# Editing a minibinder against ribosomal protein uL10

The target was bacterial uL10, a protein of the large ribosomal subunit.

Target sequence: MVSQTRKNKENTVSKILEELNNSSAVFLVDLKGMNVKESVELRDRIRETSSKLRIVKNTLLGIALDQIGKKSLVKDLLFGPTAVLFVQGDISAAAKVLKTSLKEFEKGTIKGGFIENKALSAIEVEALADIPPKEVLLSKVLYLLQSPLSRFAGVLGAVPRDFMYALQALRDKKEAS

The site comprised target I91 and much of the stretch from I115 to L145, spanning strands, loops and helices. The binder was a 63-residue, two-helix design that initially had no reliable predicted placement on the target.

Starting sequence: SDEEKRRRIREDTREAMAVMRRMRRIIRRLERGEDEEESMRELRRAARRLERLLILIMVLILV

The two are predicted to dock like this:
């Protein structure tokens, strides 16, 4: 027979799983030293980026992550106080709000995180705040890989336009019939 | 390390290029009017995958 305490833990894990399934990225943060006013303000700022911040017990987070096969990405970070930023909006915006808020409050540290199946260190999460526009990103990638920039950039640049044209053509075809 | 970082970049870029080639094929199917709903679903999934790969690559470059 499941006790009430175990039922509460199962409910908490289920909520964490729901948030994980809605998230495009996950950041783990230590909010040590942050007072109630600062914590509320941080949560509000993160909410404005369409993301959510939740303080979690490490064992329950570990159980939830294990169920989706992602515990290994952050297992070394599941020590001490943990808050999870569930990125459910723009990844760069959430990372920027997090980075600037912790700097402003002079409290808290980023532990790390992950995007899909790729682990991110604390420095890598901070770098997300500084992601330049897609076109600049593409140019930097091509340069580092020493590939023919014109062909690769043309393929990537053409895809968004072709995608939009295809959507418009499909919509126009439906309306004509 | 620098070698591991470069390996990760190479792997993610190779995958990104594969995704872009797949998206071009899907778009050509849509232009011909073939399998429209399935093609739109595939294209949406591919676009989300490409965006995330570009973000991962950029993070490795910035660090």
């Amino acid at each position: 027979m499941v006790s009430q305490t175990r039922k509460n833990k199962e409910n908490t894990v289920s909520k964490i799983l729901e948030e994980l399934n809605n998230s495009s990225a996950v950041f783990l943060v230590d909010l040590k030293g942050m007072n109630v006013k600062e914590s509320v303000e941080l949560r509000d700022r993160i909410r404005e980026t369409s993301s959510k911040l939740r303080i979690v017990k490490n064992t329950l987070l570990g159980i939830a992550l294990d169920q989706i096969g992602k515990k290994s990405l952050v297992k070394d970070l599941l020590f001490g106080p943990t808050a999870v930023l569930f990125v459910q909006g723009d990844i760069s915006a959430a990372a920027k709000v997090l980075k600037t808020s912790l700097k402003e409050f002079e409290k808290g540290t980023i532990k790390g995180g992950f995007i899909e199946n790729k682990a991110l260190s604390a420095i890598e999460v901070e770098a997300l705040a500084d992601i330049p526009p897609k076109e600049v990103l593409l140019s930097k990638v091509l340069y580092l890989l020493q590939s023919p920039l014109s062909r690769f950039a043309g393929v990537l640049g053409a895809v968004p336009r072709d995608f939009m044209y295809a959507l418009q053509a499909l919509r126009d075809k439906k309306e004509a019939s | 390390s620098d070698e591991e970082k470069r390996r990760r970049i190479r792997e993610d870029t190779r995958e990104a290029m594969a995704v872009m080639r797949r998206m071009r094929r899907i778009i050509r199917r849509l232009e011909r009017g073939e399998d429209e709903e399935e093609s739109m679903r595939e294209l949406r999934r591919a676009a989300r995958r490409l965006e995330r790969l570009l973000i991962l690559i950029m993070v490795l470059i910035l660090v």

All structures and binding effects described here were computed rather than measured.

## 1. M20L

With M20L included, the binder was predicted to track the starting design closely. Swapping one hydrophobic side chain for another in helix 1 left its placement unresolved, so there were no trustworthy contacts to interpret. The start remained the current lead.

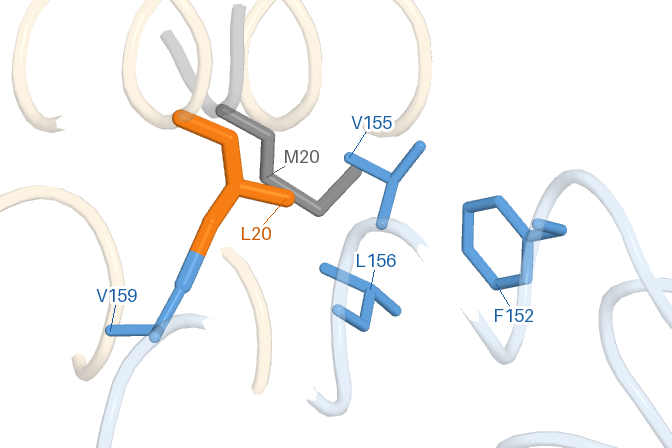
M20L with target F152, V155, L156 and V159, showing the old side chain in gray, the new in orange and target residues in blue. Here and below, any dashes link polar atoms that lie close in one sampled model; a bond that most other predictions lack is treated as absent in the text.

## 2. I61E

With I61E, predicted binding improved, and the edit was kept. The binder now adopted a defined pose, although E61, late in helix 2, made no consistent target contact. Replacing a hydrophobic side chain with a charged one may have discouraged competing orientations.

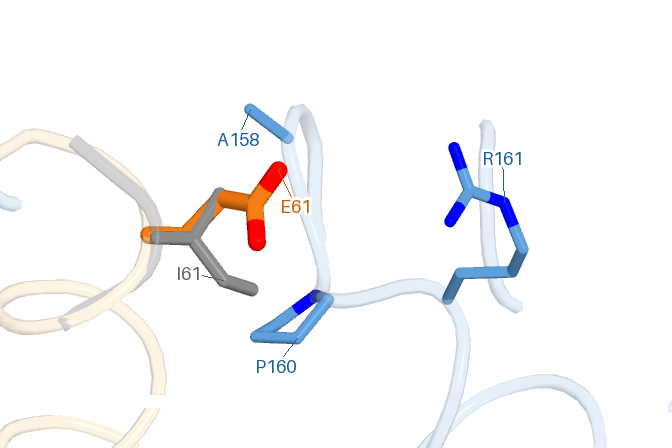
I61E with target A158, P160 and R161, the old binder overlaid on the new pose.

## 3. E51I

Computed binding after E51I improved, so this candidate became the current lead. In helix 2, glutamate had rested against target K134 and L137, whereas isoleucine met L137 and L138. A nonpolar side chain plausibly suited those leucines better. The binder also shifted, and its R24 gained a hydrogen bond to the backbone of target L144.

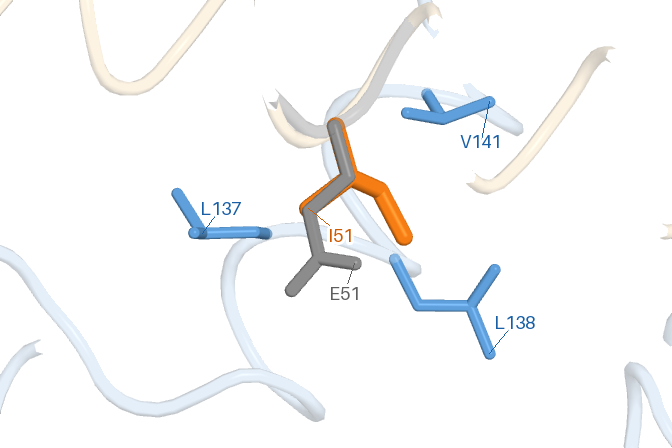
E51I with target L137, L138 and V141, the old binder overlaid on the new pose.

## 4. I55V

Honestly, I55V looked like a step backward in the prediction. I55 in helix 2 had packed against target I131 and L137, while valine only grazed those residues, I115 and L128. Being a carbon shorter, it probably underfilled this hydrophobic patch. The pose moved and binder I27 reached target S147, but I55 stayed.

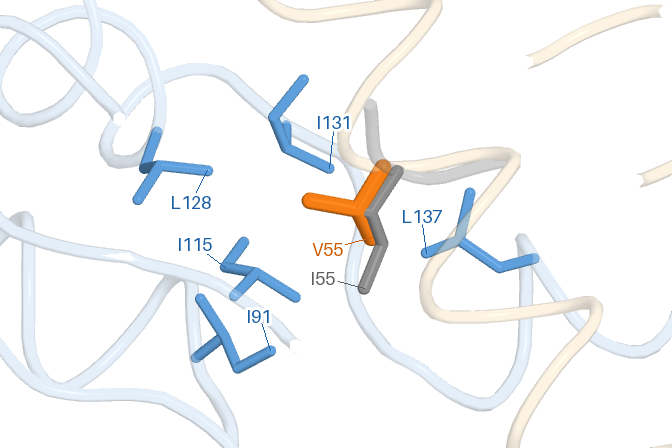
I55V with target I91, I115, L128, I131 and L137.

## 5. R49K

The R49K variant's predicted engagement with the target remained steady. R49 in helix 2 had formed a salt bridge with target E116, while lysine found no lasting partner in a shifted pose. That bridge therefore seemed dispensable, and the current lead stood.

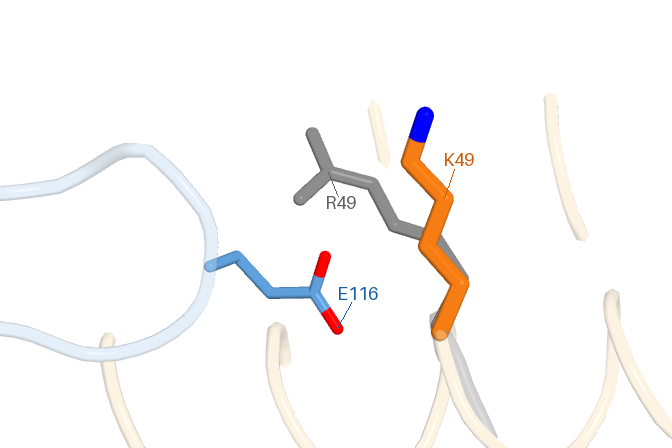
R49K with target E116.

## 6. R8L

In this model, R8L left the binder worse at binding, and it was dropped. R8 in helix 1 had hydrogen-bonded to the backbone of target A119 and formed a salt bridge with E124. Leucine's side chain could do neither, and the binder lost its defined placement, suggesting that arginine helped anchor it.

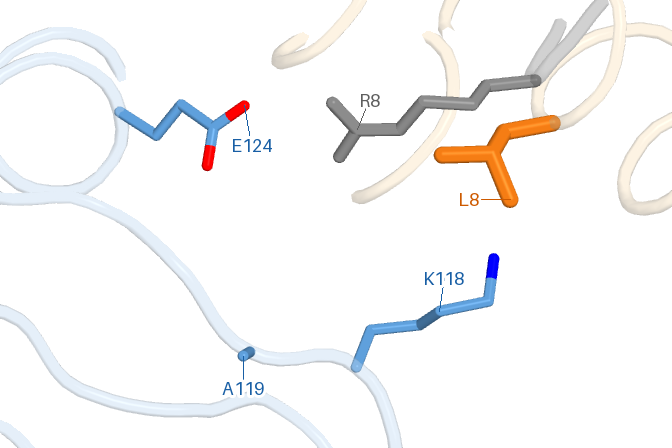
R8L with target K118, A119 and E124.

## 7. L30V and L56N

With L30V and L56N included, the binder was predicted to fall far behind the current lead, and neither was kept. L30 in helix 1 had lacked a stable target contact, whereas L56 in helix 2 had nestled against target I115, K118 and L120. The candidate could no longer be placed reliably. Putting polar asparagine on that largely nonpolar surface was the likelier cause, though neither edit was tested alone.

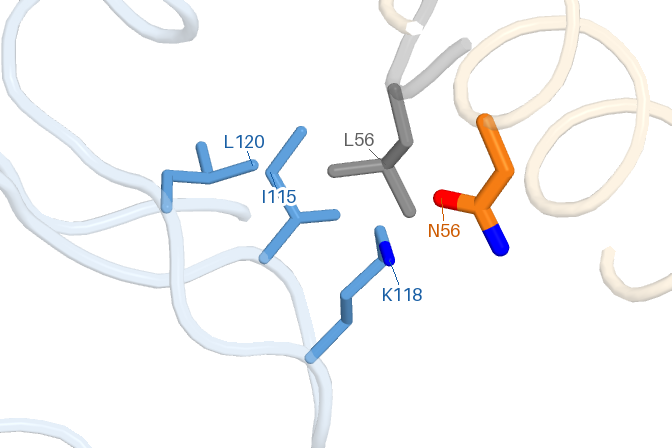
L56N with target I115, K118 and L120.

## 8. V63T

With V63T, modelled binding weakened, so valine stayed. Both versions of the binder's last residue touched target I123 and E124, but binder R8 and R24 lost their hydrogen bonds to the target backbone. Trading a methyl for a hydroxyl may have suited target I123 poorly, although the local contacts did not explain those distant losses.

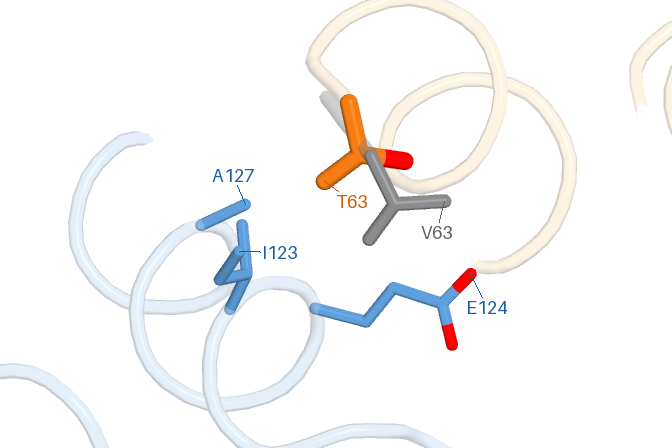
V63T with target I123, E124 and A127, the old binder overlaid on the new pose.

## 9. R44K

Predicted binding after R44K was essentially unchanged. R44 in helix 2 had only brushed target M164, and lysine made no persistent contact as the pose shifted. There was apparently little to lose here, and the edit was not carried forward.

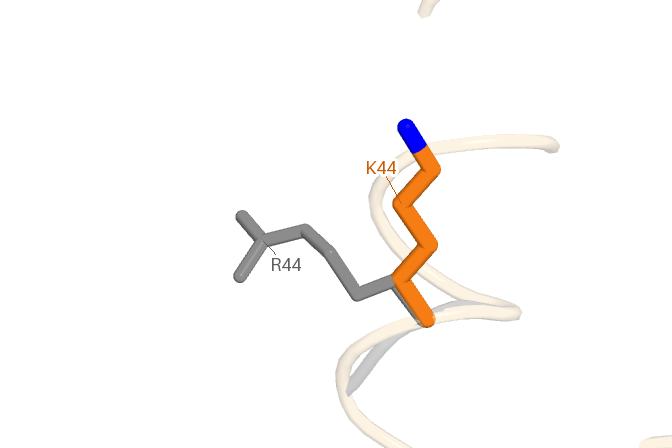
R44K, the old binder overlaid on the new pose, with no target residue close enough to draw.

## 10. R44F

R44F honestly looked like a wash in the prediction, and arginine stayed. Phenylalanine found no regular target partner either, while the pose moved and binder R24 lost its hydrogen bond to target L144. Similar results for charged and aromatic residues suggested that position 44 contributed little.

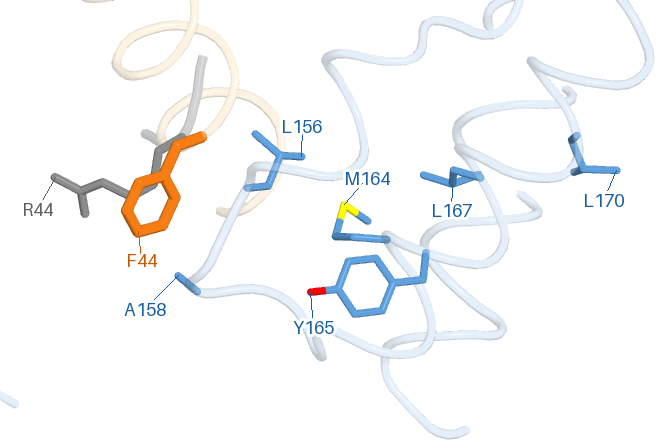
R44F with target L156, A158, M164, Y165, L167 and L170.

## 11. R52N

The R52N variant's predicted engagement intensified, making it the current lead. R52 in helix 2 had contacted target S24, I115 and E116, with a salt bridge to E116. Asparagine kept the I115 and E116 packing and hydrogen-bonded to E116 instead, while binder R49 gained packing against that same glutamate. A compact polar residue seemed to fit better than a long charged one.

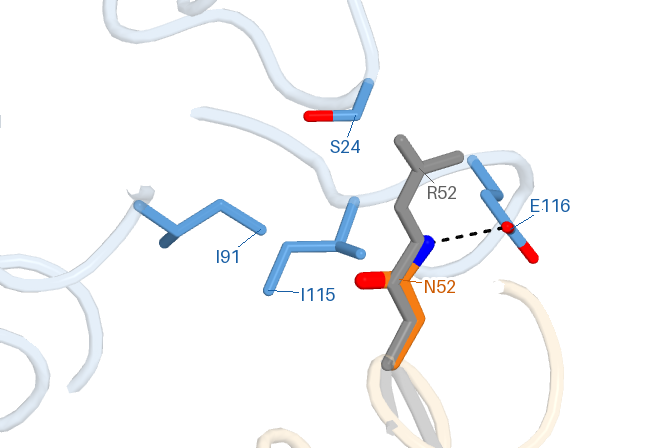
R52N with target S24, I91, I115 and E116, the old binder overlaid on the new pose.

## 12. N52F

In this model, N52F left the binder far worse at binding, so asparagine stayed. The ring lay against target I115, E116 and K118 but could not supply the hydrogen bond to E116. As the pose shifted, binder E15 lost its salt bridge to target K118, and binder R49 and L56 lost their packing against target E116 and L120, respectively. The rigid bulk probably disrupted the surrounding network.

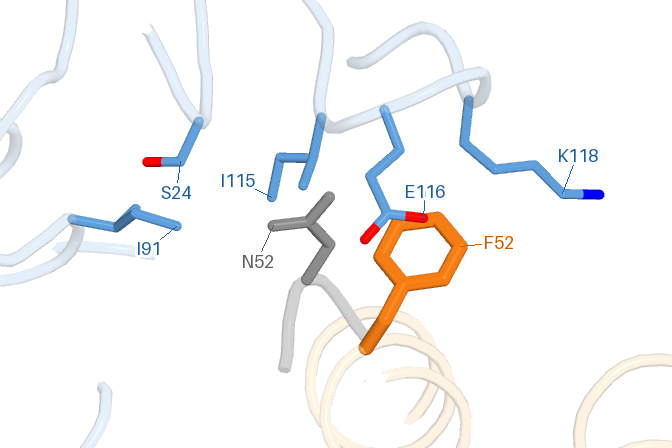
N52F with target S24, I91, I115, E116 and K118.

## 13. M58L

Carrying M58L, the binder was expected to track the current lead closely. Methionine in helix 2 had reached target I131, P132 and L137, whereas leucine met only I131. Hydrophobic contact there may have been sufficient. The current lead kept M58.

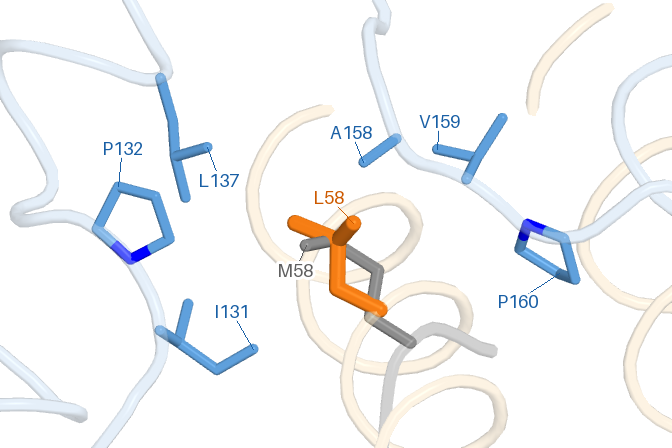
M58L with target residues including I131, P132 and L137.

## 14. A16F and L50A

With A16F and L50A, predicted binding improved, and both were carried forward. In helix 1, A16 had made no consistent contact, but phenylalanine reached target L144. In helix 2, alanine preserved leucine's contact with target V141, which binder M23 also reached in the adjusted pose. Adding bulk on one helix while trimming the other may have improved the fit, but neither edit could be credited alone.

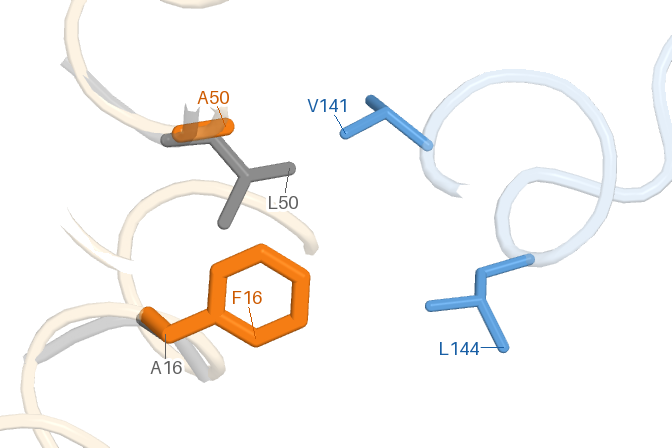
A16F and L50A with target V141 and L144, the old binder overlaid on the new pose.

## 15. A50L and L56F

Computed binding after A50L and L56F was reduced, and both were dropped. Binder position 50 still touched target V141, and position 56 still touched target I115 and K118. Elsewhere, binder R8 lost its hydrogen bond to target A119, binder E15 its bridge to target K118, and binder M23 its contact with target V141. Extra bulk at either position may have pushed helix 1 out of place.

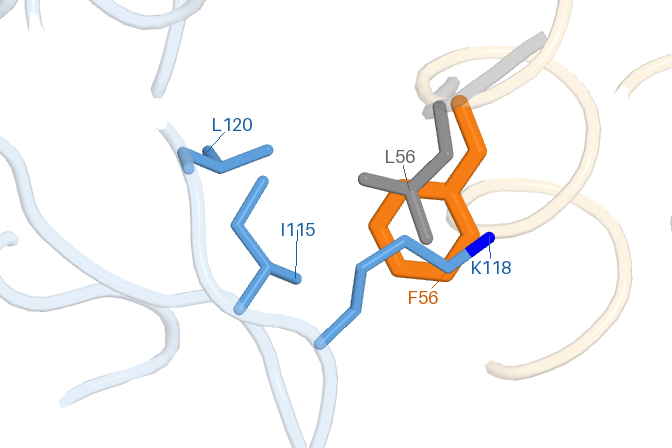
L56F with target I115, K118 and L120.

## 16. V59R

V59R looked like a step backward in the prediction and was not kept. Valine in helix 2 had sat against target E124, A127, L128 and I131. Arginine gave up A127 and I131, reached L120, formed a salt bridge with E124 and hydrogen-bonded to the A119 backbone. In the shifted pose, binder L62 met target D130, but binder R8 lost its own bond to A119. The new arginine probably competed with R8 while sacrificing nonpolar packing.

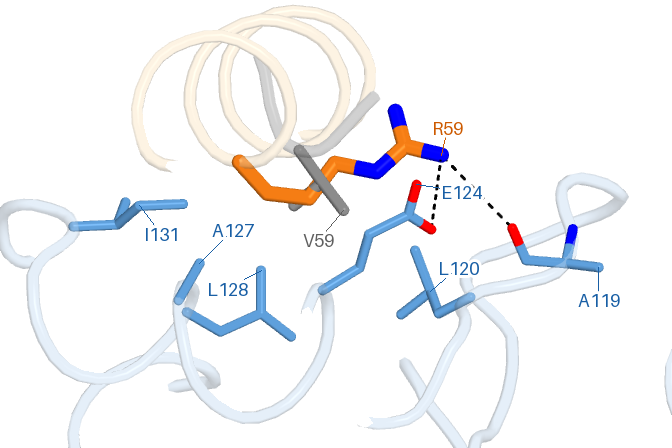
V59R with target A119, L120, E124, A127, L128 and I131.

## The final design and what the predictions favored

Candidate 14 was best overall, carrying A16F, L50A, E51I, R52N and I61E. It was predicted to bind far better than the start, with a confidently modelled interface.

Final sequence: SDEEKRRRIREDTREFMAVMRRMRRIIRRLERGEDEEESMRELRRAARRAINLLILIMVLELV

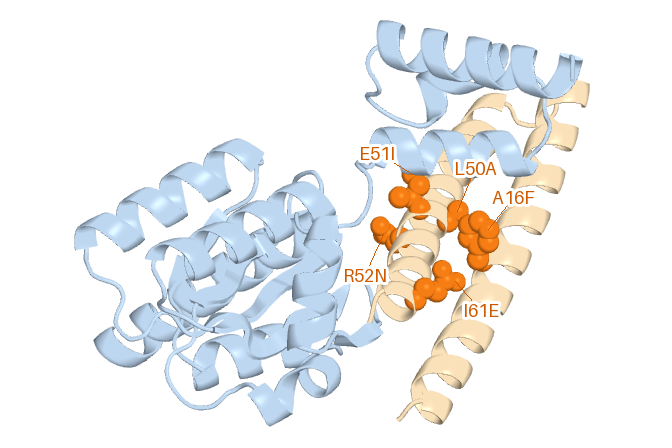
The final complex, with the target pale blue, the binder pale orange and side chains that differ from the start as orange spheres.

The predictions favored a hydrophobic binder face. I51, I55, M58 and V59 covered the target surface from A127 to L138, and binder L56 met target I115. Binder F16, M20, M23, I27 and A50 covered target V141, L144 and L145, with large F16 and small A50 supported only as a pair.

The preferred polar residues on the binder were arginine at 8, for target A119 and E124, and a compact hydrogen-bond donor at 52, for target E116. Binder E11, D12 and E15 paired with target K118, and binder R24 bonded to the target L144 backbone, though these positions were never edited.

The predictions argued against shortening binder I55, making V59 or V63 polar, or putting leucine at 8 or phenylalanine at 52. Leucine also looked safest at 56, on evidence from paired edits only. Glutamate was preferred to isoleucine at 61 despite lacking a stable contact, while positions 44, 49 and 58 tolerated the replacements tried.